Antibody variants against a PadR-family transcription regulator

A glutamine at the end of a target helix marked this site, touched in the starting model by both antibody chains. The target was a transcription regulator PadR N-terminal domain-containing protein, and the binder was an antibody Fv. All structures and effects on binding described here came from computational prediction, not from experiment.

Target sequence: MSINKYFRHTPAFILLFLAQKPAYGALLFKRLDEEMPFNLIDTPALYRALNSLEKEGAIEAYWDTSEPGPAKKWYQITQKGMEKLSVLKQDIEKRKKDLDFFLETYGELQIWN

Starting design: VH: QITLKESGPTLVKPTQTLTLTCTFSGFSLSTSMVGVSWIRQPPGKALEWLASIWVLDFTKNNPSLKSRLTVTKDTSKNQVVLTMTNMDPVDTATYYCARTGDRPDEEGAFAIWGQGTLVTVSS VL: DIQMTQSPSSLSTSVGDRVTITCRASQDIDDQLAWYQQKPGKAPKLLIYAASRLQSGVASRFSGSGSGTDFTFTISSLQPEDVATYFCQQSLTTSYTFGQGTKLEIK

Binder residues are labelled VH or VL and numbered sequentially along each chain. Around that glutamine, target Gln20, VH met hydrophobic target residues such as Leu16, Trp74 and Met82, while VL faced the charged Lys30, Arg31, Glu34 and Glu35. Each candidate was made from, and compared with, the reference: the best design up to that point.

1. The first candidate had isoleucine in place of VH Phe58, a CDR-H2 residue that lay against target Leu16 and Gln20. Computed binding went up sharply, and this became the reference. Isoleucine kept only the Leu16 contact, while VH Leu56 reached target Leu85 and VL Asp30 met target Leu27. A smaller hydrophobic side chain may have let the loop settle more closely.

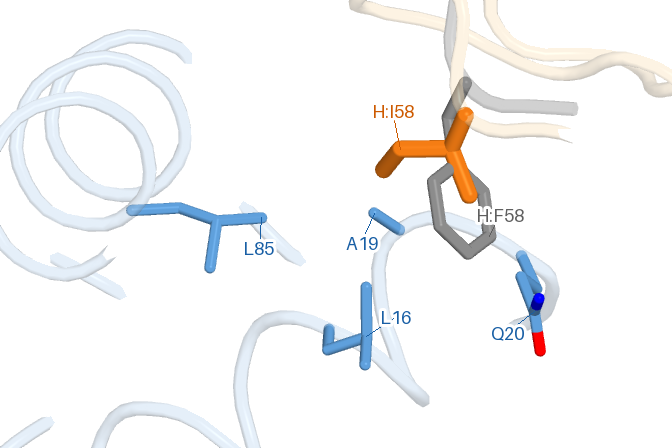
Isoleucine (orange) in place of VH Phe58 (gray), with target Leu16, Ala19, Gln20 and Leu85 in blue. Dashes in these pictures mark polar contacts in a single prediction; the description keeps to bonds found in a majority of the models.

2. Next came glutamate in place of VH Ile58, which rested on target Leu16. The change was predicted to be severely damaging, so isoleucine stayed. The antibody could not be placed reliably on the target, leaving no contacts to interpret. A charge was probably costly beside that hydrophobic surface.

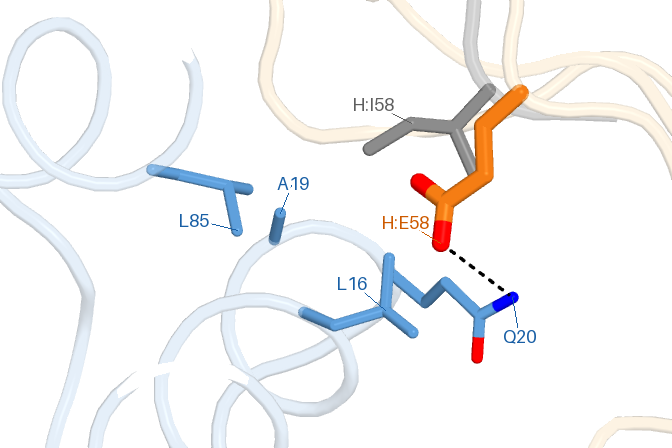
Glutamate in place of VH Ile58, with target Leu16, Ala19, Gln20 and Leu85.

3. In CDR-L3, asparagine was put in place of VL Thr93, which touched target Glu34 and Glu35. The modelled interface deteriorated, and the change was dropped. Asparagine hydrogen-bonded to Glu34 and still touched Glu35, but VL Gln27 lost its own bond to Glu34, and VL Thr94 its packing against target Arg31. The new bond seemingly came at its neighbours' expense.

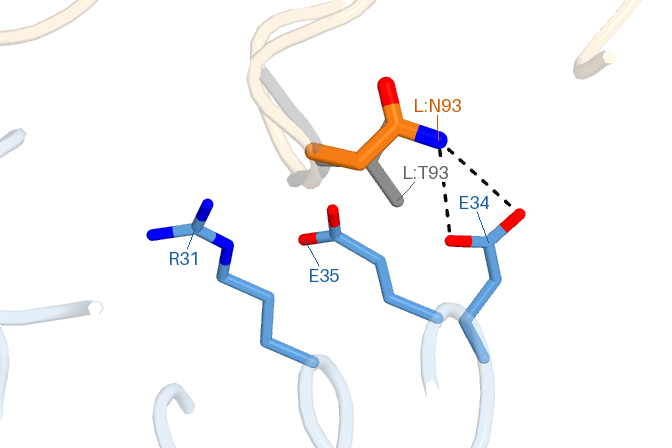
Asparagine in place of VL Thr93, with target Arg31, Glu34 and Glu35.

4. This candidate carried serine in place of VL Thr94, which both hydrogen-bonded to and nestled against target Gln20 and Arg31. It was inferior by the score, and the reference stood. Serine bonded to target Arg31 and Glu35 but gave up Gln20 and the packing, suggesting that threonine's methyl group helped seat the side chain.

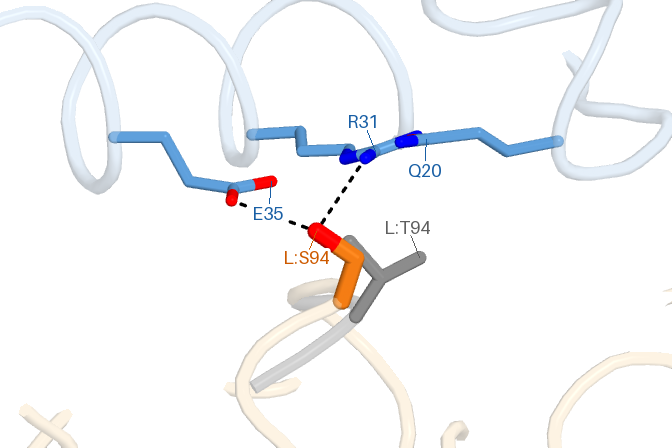
Serine in place of VL Thr94, with target Gln20, Arg31 and Glu35.

5. Phenylalanine went in place of VL Leu92, whose partner was target Lys30. The change was expected to reduce affinity and was not kept. The ring spread across target Leu27, Lys30, Arg31 and Glu34, while VL Ile2 and Thr93 both lost touch with Glu34. Its bulk may have displaced useful neighbours, so that touching more of the target did not mean fitting better.

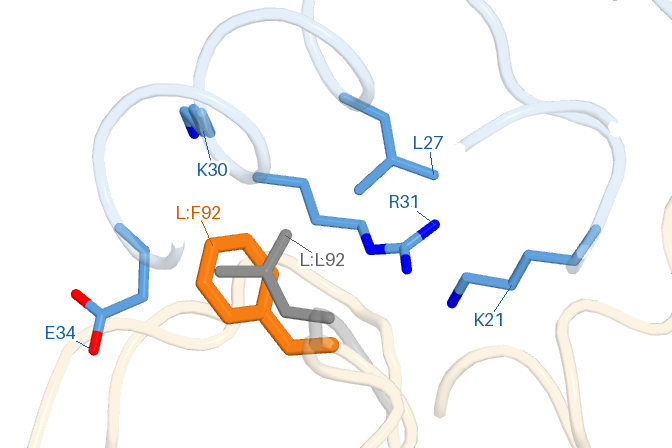
Phenylalanine in place of VL Leu92, with target Leu27, Lys30, Arg31 and Glu34.

6. Isoleucine was tried in place of VH Trp54, which leaned on target Gln20 and hydrogen-bonded to its backbone. Computed binding went down steeply, and tryptophan remained. Isoleucine still touched Gln20, but its side chain could donate no hydrogen bond. Despite some new contacts elsewhere, VH Val55, Leu56 and Ile58 lost target Met82, Leu85 and Leu16, respectively. The indole probably held CDR-H2 in register.

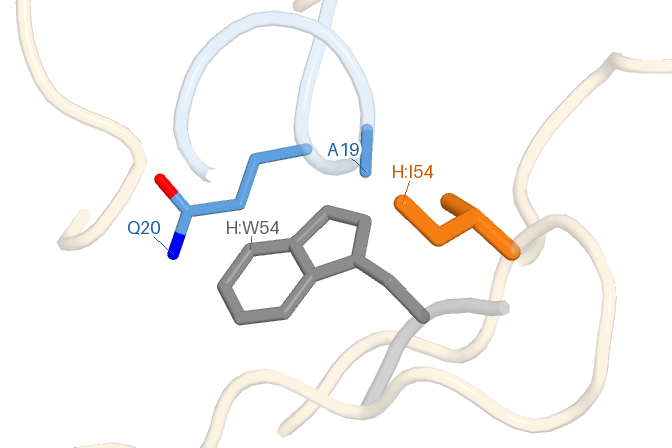
Isoleucine in place of VH Trp54, with target Ala19 and Gln20.

7. CDR-H3 received proline in place of VH Asp105, which sat against target Trp74 and near the similarly charged target Asp64. The modelled interface improved, making this the new reference. Proline kept the Trp74 contact and VH Pro104 joined it there, although VL Gln32 lost a hydrogen bond to target Lys21. Relief of charge repulsion was a likely reason, perhaps aided by a stiffer loop.

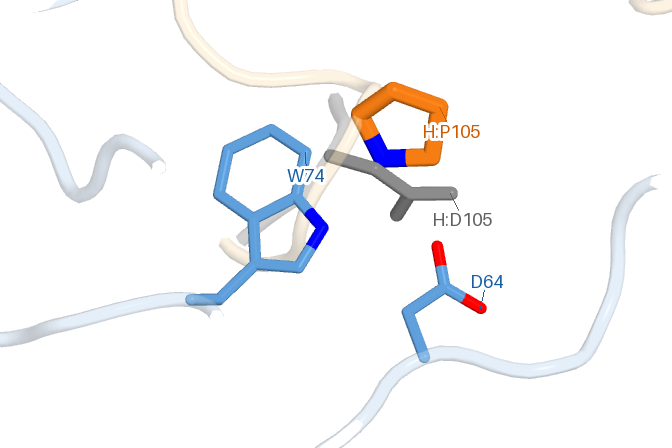
Proline in place of VH Asp105, with target Asp64 and Trp74.

8. Alanine stood in place of VL Thr94, the residue bonded to and packed against target Gln20 and Arg31. This was predicted to be damaging and was set aside. Alanine only grazed target Gln20, Arg31 and Glu35, presumably because it was too short and had no hydroxyl to offer.

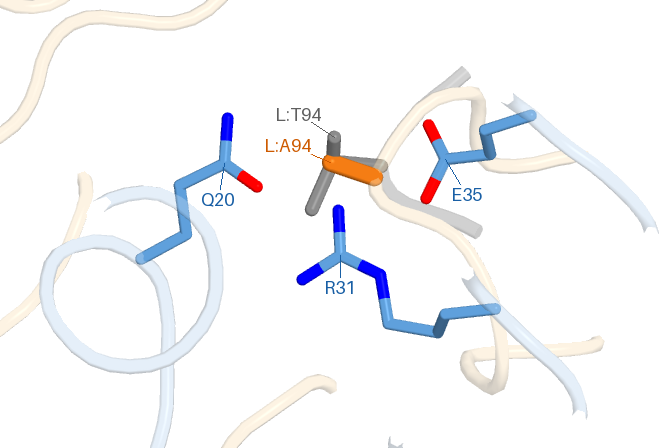
Alanine in place of VL Thr94, with target Gln20, Arg31 and Glu35.

9. Another candidate put isoleucine in place of VL Thr94, again altering the partner of target Gln20 and Arg31. Computed binding went down, so threonine was retained. Isoleucine preserved the packing on both but neither hydrogen bond, and VH Lys60 lost its salt bridge to target Glu35. Together with serine and alanine, this suggested that the position needed both a branched shape and a hydroxyl.

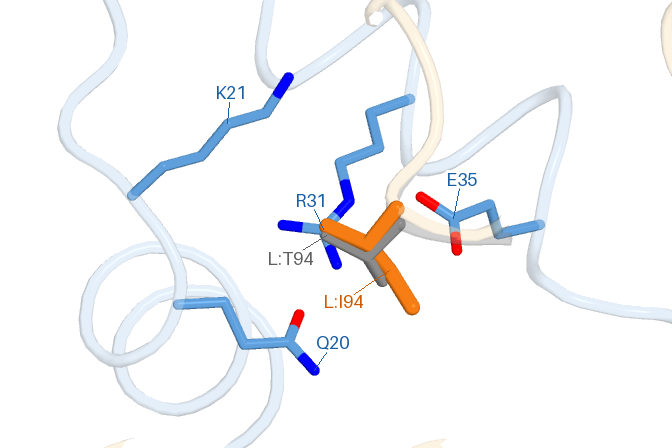
Isoleucine in place of VL Thr94, with target Gln20, Lys21, Arg31 and Glu35.

10. Tyrosine was introduced in place of VL Thr93, which lay alongside target Glu34 and Glu35. It was predicted to be tolerated, with no clear gain, and the reference held. Tyrosine added target Arg31 to those contacts, and VL Leu92 gained target Leu27 and Arg31. Losses included the salt bridge from VL Asp28 to target Lys30 and some packing by VL Ile2 and Thr94, which may have cancelled the gains.

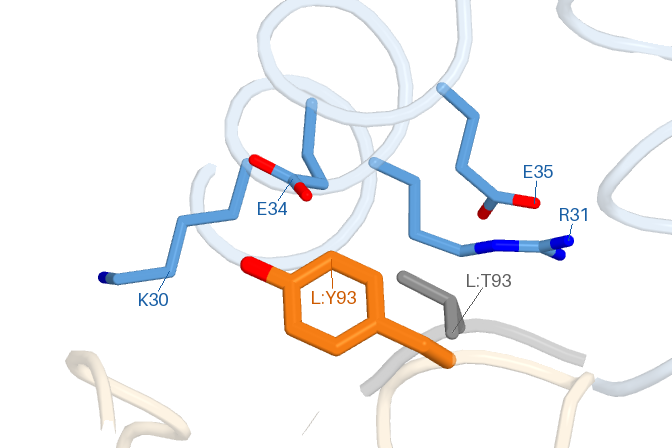
Tyrosine in place of VL Thr93, with target Lys30, Arg31, Glu34 and Glu35.

11. This candidate had glutamine in place of VH Trp54, whose ring covered target Gln20 and bonded to its backbone. It was far inferior by the score and was discarded. No dependable bound arrangement emerged. Glutamine can donate a hydrogen bond and isoleucine can pack, yet neither sufficed, implying that tryptophan's value lay in combining both in a large, rigid ring.

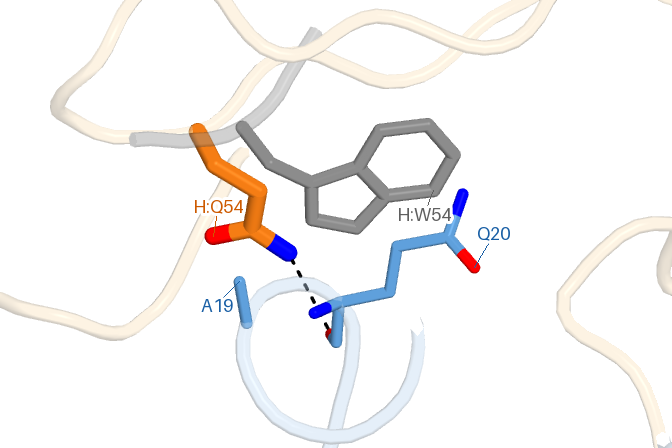
Glutamine in place of VH Trp54, with target Ala19 and Gln20.

12. Alanine went in place of VH Glu107, a CDR-H3 residue touching target Pro22. The change was expected to enhance affinity and was carried into the reference. Alanine kept the Pro22 contact, VL Asp31 gained a hydrogen bond to target Tyr24, and VH Val55 lost contact with target Ala19. Removing a carboxylate that formed no salt bridge with the target may have lowered the cost of shedding water.

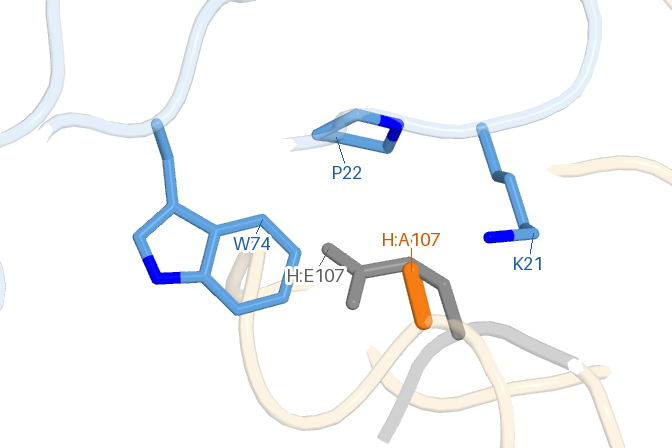
Alanine in place of VH Glu107, with target Lys21, Pro22 and Trp74.

13. In CDR-L1, asparagine was tried in place of VL Asp28, which touched target Lys30 and formed a salt bridge with it. Computed binding was essentially unchanged, and aspartate stayed. Asparagine kept the contact without the charge pairing. That bridge was perhaps dispensable because VL Asp30 also paired with the same lysine.

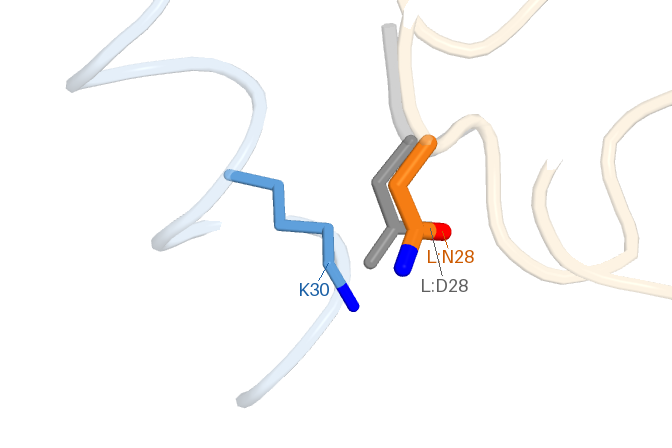
Asparagine in place of VL Asp28, with target Lys30.

14. CDR-H1 received lysine in place of VH Met33, which rested against target Ile77 and Met82. The modelled interface was about as good as before, and the reference was kept. Lysine exchanged that packing for a hydrogen bond to the Ile77 backbone, and VH Val55 regained target Ala19. The trade appeared roughly even.

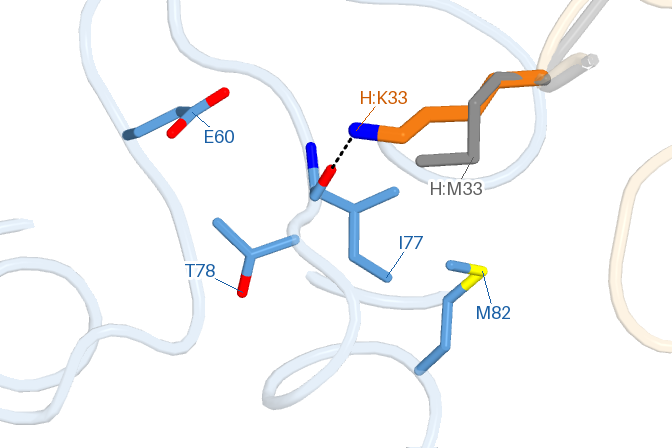
Lysine in place of VH Met33, with target Glu60, Ile77, Thr78 and Met82.

The best design overall was candidate 12, which combined three VH changes: isoleucine in place of Phe58, proline in place of Asp105 and alanine in place of Glu107. It was far superior to the start by the score, and its interface was predicted with confidence.

Final design: VH: QITLKESGPTLVKPTQTLTLTCTFSGFSLSTSMVGVSWIRQPPGKALEWLASIWVLDITKNNPSLKSRLTVTKDTSKNQVVLTMTNMDPVDTATYYCARTGDRPPEAGAFAIWGQGTLVTVSS VL: DIQMTQSPSSLSTSVGDRVTITCRASQDIDDQLAWYQQKPGKAPKLLIYAASRLQSGVASRFSGSGSGTDFTFTISSLQPEDVATYFCQQSLTTSYTFGQGTKLEIK

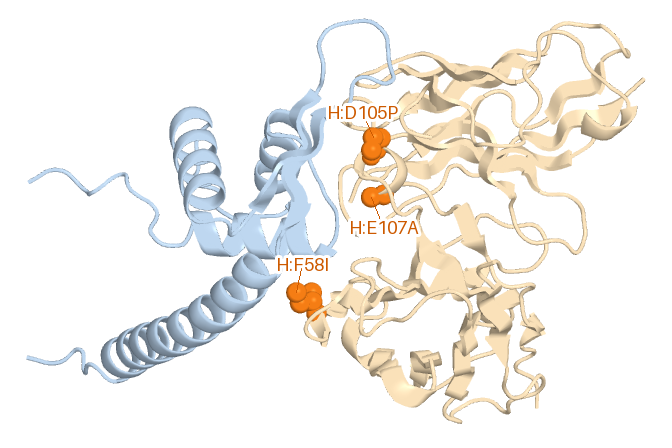
The final complex, with the target pale blue, the binder pale orange, and VH Ile58, Pro105 and Ala107 as orange spheres.

Against this target, the predictions favored engaging Gln20 with side chains that both pack and hydrogen-bond: tryptophan at VH 54 and threonine at VL 94, the latter also holding target Arg31. They preferred a compact hydrophobic residue at VH 58 against target Leu16, and small, uncharged residues at VH 105 and 107 against target Trp74 and Pro22. VH 33 accepted lysine, VL 28 asparagine, and VL 93 tyrosine though not asparagine. They argued against acidic side chains beside target Leu16, Pro22 or Asp64, a bulky ring instead of leucine at VL 92, and giving up either the packing or the hydrogen bonds at target Gln20.